Binder design review: Sel1 repeat family protein

The target is a Sel1 repeat family protein from Pseudomonadota.

Target sequence: MRKITAEFKLAIEAYDAHDNVQAFRLMEECANEGDPAACFLAALWCKRGEGTDADPERSAFWISRLAALARRGDLDAQWNLSCMRRWGNEVIPRNVKIANRWLERAAEGGHGQAQHHLAWYYESGQYGYPIDLARANAWYERALKQEDPETLYLFAMREFRDGKPTEAAIGLLKRAAANGFSQAIYVLEEFGR

Starting minibinder sequence: MKILKILKKKNKKYSTKQLFVFFEIFNEPIPELEKKDEDDPETEFQIQDLIQQFDSFVSSYSE

All structures and binding outcomes described here are computed predictions, not measurements.

1. Glu63Gln in the binder is predicted to be neutral, so the starting design remains the reference. Neither side chain keeps hold of the target from this C-terminal position, which may be why removing the charge makes little difference.

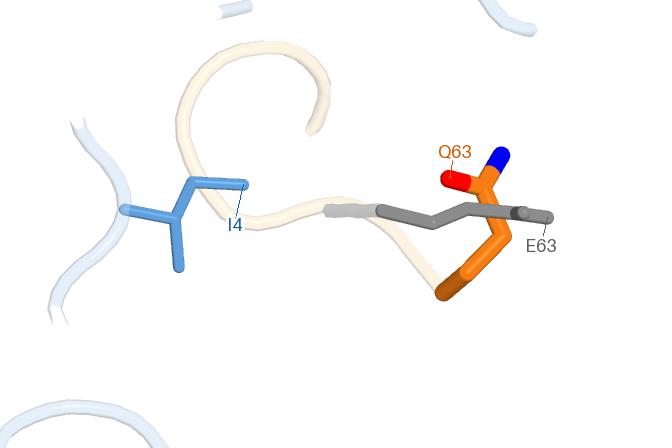
Glu63Gln with target Ile4, showing the old side chain in gray, the new one in orange and the target in blue. Each close-up shows one of several predicted models, with close polar atoms joined by dashes; only those that persist from model to model count as bonds in the text.

2. Tyr61Ile + Glu63Phe ranks level with the reference and is not kept. In binder helix 3, Ile61 still lies against target Phe8 but loses tyrosine's hydrogen bond to target Arg2. Phe63 reaches target Ile12, while binder Phe20 leaves target Tyr15. The gain and losses may offset each other.

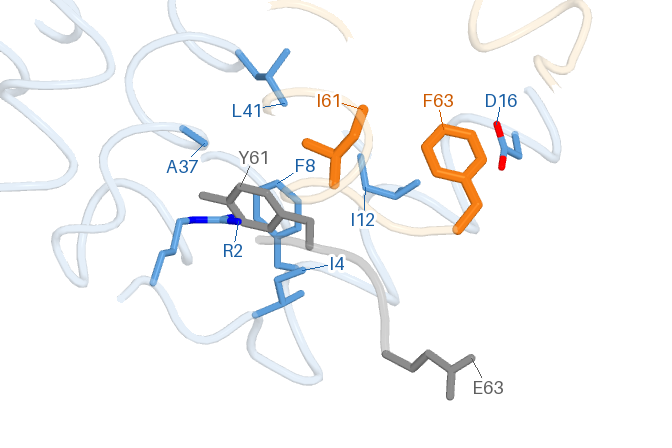
Tyr61Ile + Glu63Phe with target Arg2, Phe8 and Ile12.

3. Ser56Ala leaves the modelled interaction about the same, and serine stays. Serine only grazes target Gln113 from helix 3, whereas alanine rests against it, with no evident benefit.

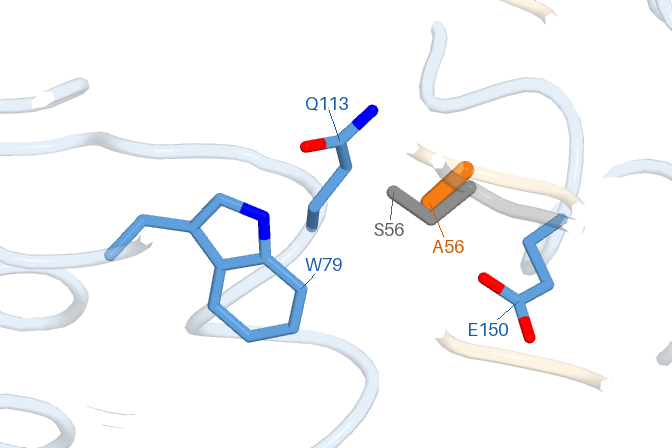
Ser56Ala with target Trp79, Gln113 and Glu150.

4. Phe45Ile is predicted to be deleterious and is dropped. Phe45, in helix 3, nestles among target Trp120, Tyr121, Ser124, Gln126 and Tyr127. A branched aliphatic side chain probably fits this aromatic-rich patch less well than a flat ring, though the variant is placed too uncertainly to read its contacts.

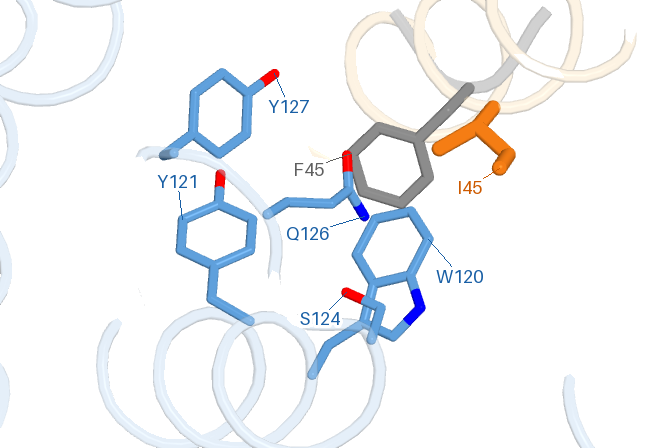
Phe45Ile with target Trp120, Tyr121, Ser124, Gln126 and Tyr127.

5. Phe45Ser also ranks lower, so phenylalanine stays. No reliable bound arrangement emerges. Small, polar serine presumably cannot cover the target surface that the ring occupies.

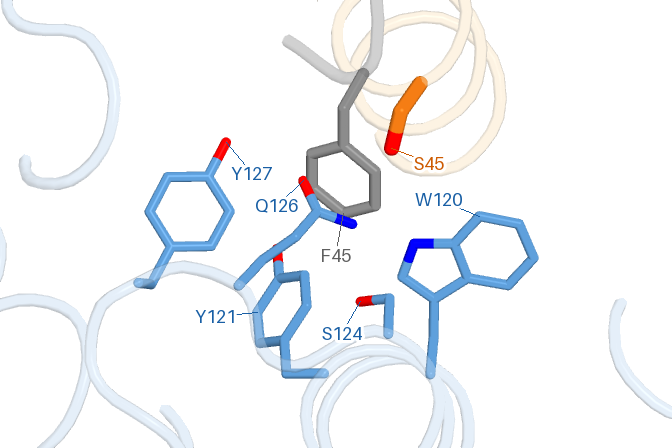
Phe45Ser with target Trp120, Tyr121 and Tyr127.

6. Glu28Asp improves the modelled interface and becomes the reference. Both acids lean on target loop residue Asn89 from binder helix 2. Binder Val21 gains contact with target Leu41, binder Asn27 loses its hydrogen bond to target Glu90, and binder Glu24 now sits near the like charge of target Glu90 instead of Glu50. These mixed changes do not clearly explain the gain.

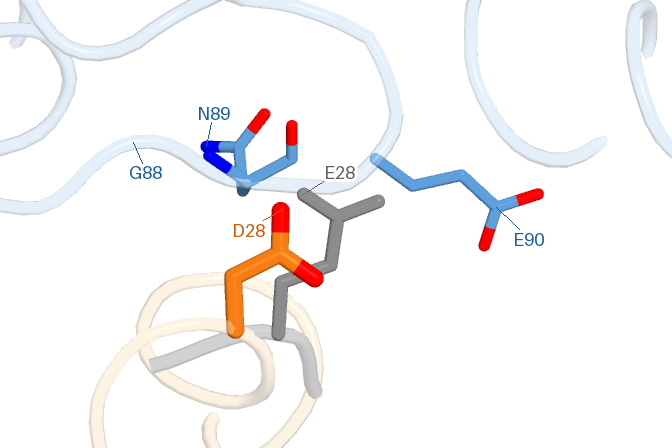
Glu28Asp with target Gly88, Asn89 and Glu90.

7. Asp28Asn + Ser59Asp is predicted to be beneficial, and both replacements go forward. Asn28 touches target Gly88 as well as Asn89. In helix 3, Ser59 rests against target Phe181 and Gln183, whereas Asp59 hydrogen-bonds to the side chain and backbone of target Ser182, good partners for a carboxylate. Hydrogen bonds also appear from binder Lys17 to the target Tyr15 backbone and from binder Ser56 to target Glu150. The added polar contacts may help, but neither replacement can be credited alone.

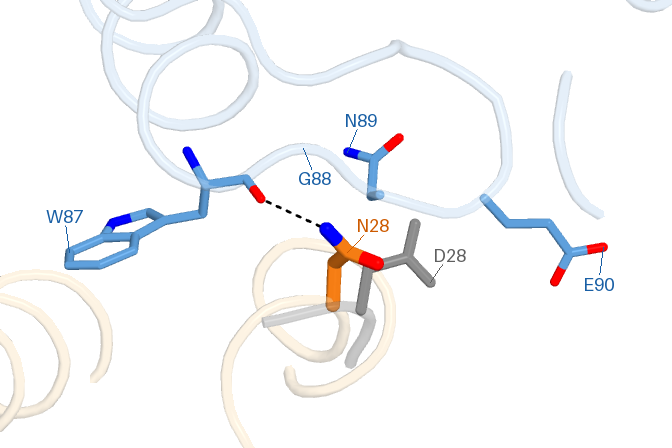
Asp28Asn with target Trp87, Gly88, Asn89 and Glu90.

8. Tyr61Trp makes the design much less likely to bind, by the model, and is discarded. In this reference, Tyr61 lies against target Phe8 and Asp35 and hydrogen-bonds to the latter. Tryptophan keeps target Phe8 and reaches Leu41 but loses Asp35. Binder Ser15 and Lys17 also lose their hydrogen bonds to target Asp16 and Tyr15, respectively. Extra hydrophobic contact apparently does not make up for these polar links.

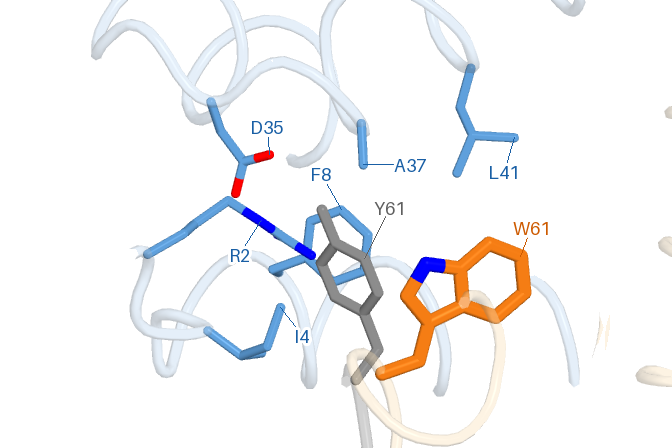
Tyr61Trp with target Phe8, Asp35 and Leu41.

9. Asp49Phe is predicted to be strongly deleterious, and aspartate stays. From helix 3, Asp49 tucks against target Trp87, Trp120 and Tyr121 and hydrogen-bonds to target His117, Tyr121 and Tyr127. The variant cannot be placed with confidence. Although lined with aromatic rings, this site seems to need a compact partner for their polar groups, and phenylalanine is bulky and cannot make those bonds.

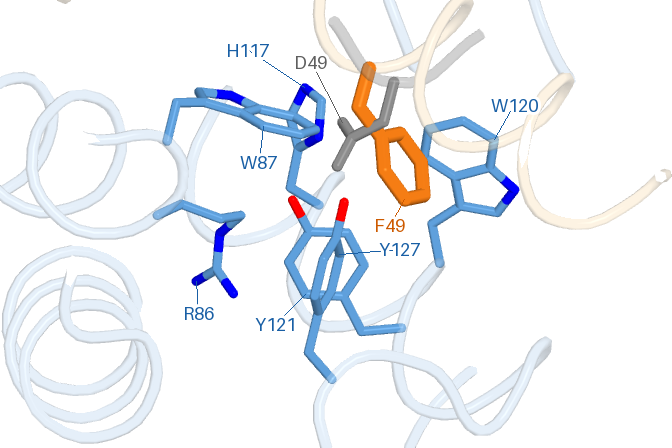
Asp49Phe laid onto the earlier design's pose, with target Trp87, His117, Trp120, Tyr121 and Tyr127.

10. Tyr61Phe ranks far lower and is not kept. The ring still meets target Phe8 and now Ile12, but without the hydroxyl the bond to target Asp35 is gone. Binder Ser15 and Lys17 again lose their hydrogen bonds. Together with step 8, this suggests that an aromatic ring alone is insufficient in this reference. The neutral Ile61 variant had a companion replacement and a different reference, in which Tyr61 bonded to target Arg2.

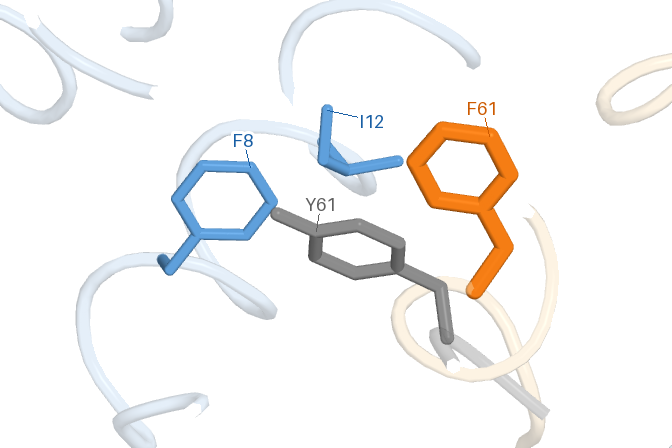
Tyr61Phe with target Phe8 and Ile12, the old binder laid onto the new pose.

11. With Glu24Arg + Leu50Phe the modelled interaction gets weaker, and the reference stands. Glu24, in helix 2, touches target Leu44 and forms a salt bridge with target Arg48. Arg24 instead engages target Tyr15 and His18, reaching Arg48 only through its own backbone, and the binder shifts. Either residue at binder position 50 contacts target Trp87. Charge reversal is a plausible cause, but it is not separated from the added bulk of Phe50.

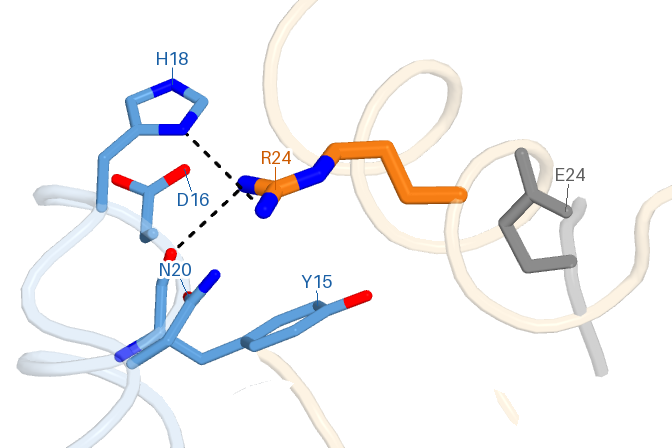
Glu24Arg with target Tyr15, Asp16 and His18, the old binder laid onto the new pose.

12. Glu63Gln ranks higher this time and joins the reference. Glu63 now forms a salt bridge with target Lys9, whereas glutamine only brushes target Lys9 and Gly180. Elsewhere, binder Phe22 gains contact with target Ile12 and binder Asp59 settles against target Ser182, while other contacts lapse. These changes offer no clear explanation, but comparison with step 1 shows that a replacement's predicted effect can depend on the rest of the design.

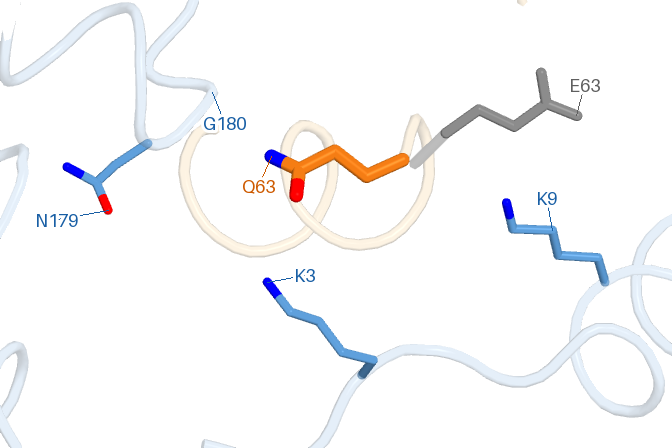
Glu63Gln with target Lys3, Lys9, Asn179 and Gly180.

13. Asn28Glu + Pro29Ala strengthens the modelled interaction, and both are carried forward. Position 28 regains its starting glutamate and stays against target Gly88 and Asn89, while Ala29, like proline, contacts target Trp87. Binder Val21 picks up target Ile12 and binder Glu24 picks up target Phe40, though neighbouring contacts are lost. Both new residues favor helices more than those they replace, so helix 2 may be better supported; their separate contributions are unknown.

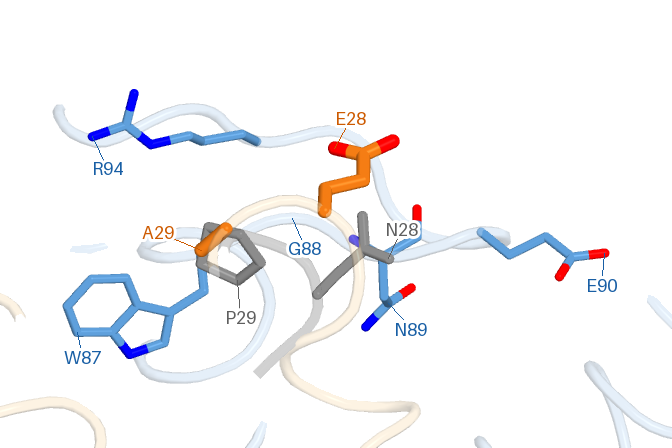
Asn28Glu + Pro29Ala with target Trp87, Gly88 and Asn89.

14. Asp59Ala is less likely to bind, by the model, and is dropped. Alanine touches target Glu150, Tyr153 and Phe181 but forfeits the hydrogen bonds to target Ser182. The binder shifts, and the backbone of its Ile25 loses a bond to target Asn89. This single replacement supports a role for the Asp59 carboxylate in positioning the binder.

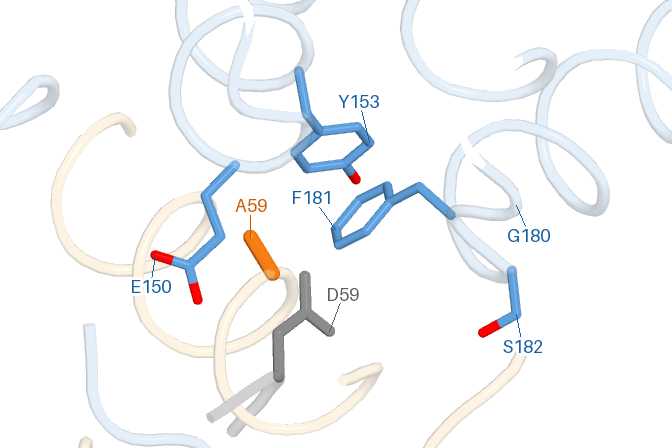
Asp59Ala with target Glu150, Tyr153, Phe181 and Ser182.

15. Phe45Leu ranks far below the reference and is discarded. The model finds no dependable placement for the variant. Leucine preserves hydrophobicity, as isoleucine does, so the patch around target Trp120 and Tyr121 appears to need the ring's shape or aromatic character too.

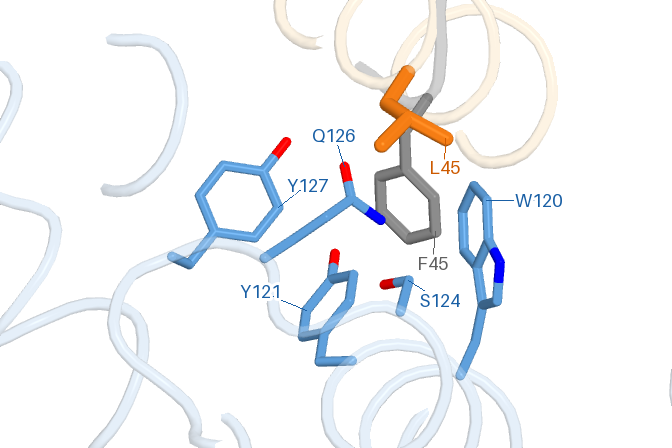
Phe45Leu with target Trp120, Tyr121, Gln126 and Tyr127.

16. Asp55Thr is predicted to be neutral and is not adopted. Asp55, in helix 3, has no lasting target contact, and threonine only skims target Ser182 and Gln183, consistent with a peripheral position.

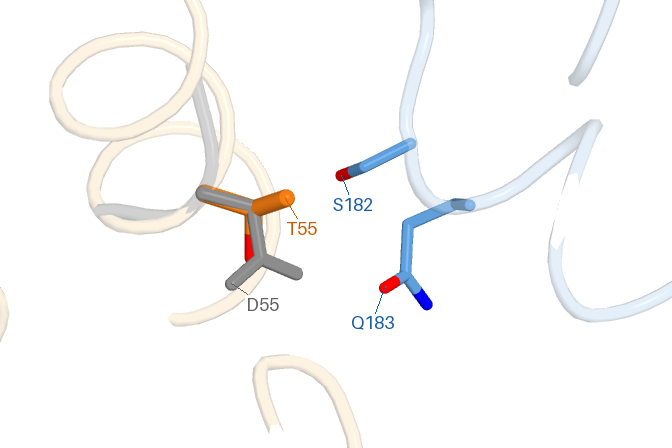
Asp55Thr with target Ser182 and Gln183.

17. With Glu24Asp + Phe45Leu the modelled interface deteriorates sharply, and neither is kept. Asp24 retains target Leu44 and the Arg48 salt bridge, but loses target Phe40 and lies near the like charge of target Glu50. Leu45 keeps only target Gln126 from the ring's patch. Since Phe45Leu alone ranks far lower, it could account for this result, leaving the effect of Asp24 unresolved.

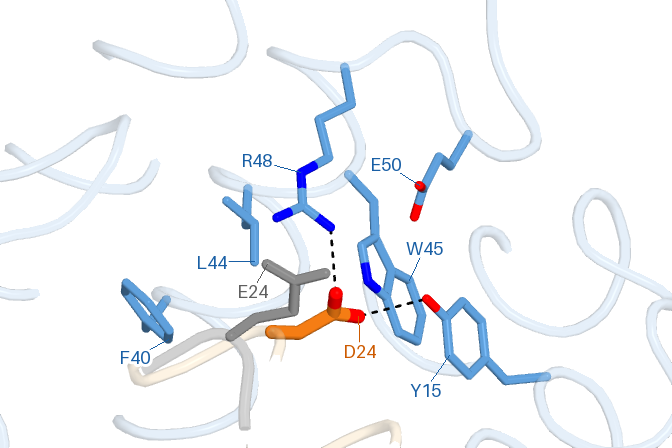
Glu24Asp with target Phe40, Leu44, Arg48 and Glu50.

18. Lys17Val + Asp55His is predicted to be highly deleterious, leaving the reference unchanged. Lys17, in helix 2, lies along target Asp16 and His18 and hydrogen-bonds to the histidine; short, nonpolar valine touches target Ile12 instead. His55 reaches target Gln183, while binder Val21 and Glu24 lose target Leu41 and Phe40, respectively. Losing lysine's polar contacts may be responsible, but tolerance of threonine at position 55 does not clear the larger histidine.

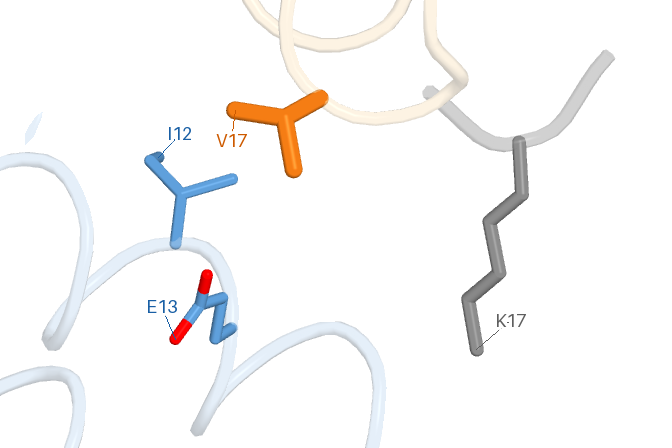
Lys17Val with target Ile12 and Glu13, the old binder laid onto the new pose.

The best design is the reference from step 13. It differs from the start by Pro29Ala + Ser59Asp + Glu63Gln and is far more likely to bind, by the model, with a confidently predicted interface.

Final sequence: MKILKILKKKNKKYSTKQLFVFFEIFNEAIPELEKKDEDDPETEFQIQDLIQQFDSFVDSYSQ

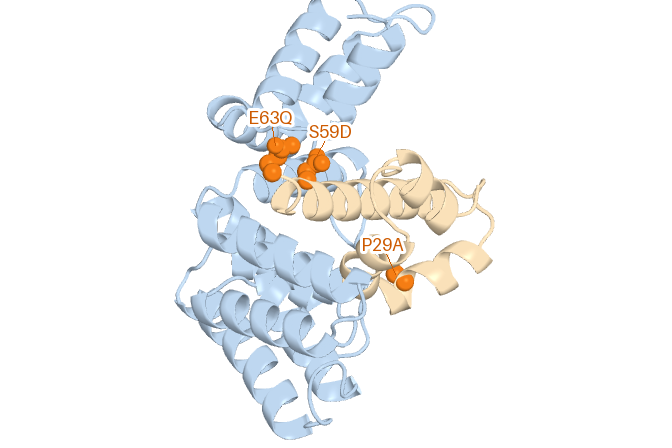
The final complex, with the target in pale blue, the binder in pale orange and side chains that differ from the start as orange spheres.

The predictions favor a binder whose helix 3 presents an aromatic ring at position 45 to the patch around target Trp120, and a small hydrogen-bond acceptor, aspartate, at 49 to target His117, Tyr121 and Tyr127. They also favor aspartate at 59 for target Ser182 and, in the later designs, tyrosine at 61 for target Phe8 and Asp35. Target Trp87 is surrounded by binder Phe26, Ala29, Gln46, Asp49, Leu50 and Gln53.

On helix 2, paired replacements tentatively support a long polar Lys17 beside target Asp16 and His18, an acidic Glu24 facing target Arg48, and helix-friendly Glu28 and Ala29. Binder positions 55 and 56 tolerate the modest single replacements tried, and glutamine at 63 helps only in the later setting. The predictions argue against aliphatic or small side chains at 45, a bulky hydrophobe at 49, and trading the hydrogen bonds at 59 or 61 for nonpolar contact.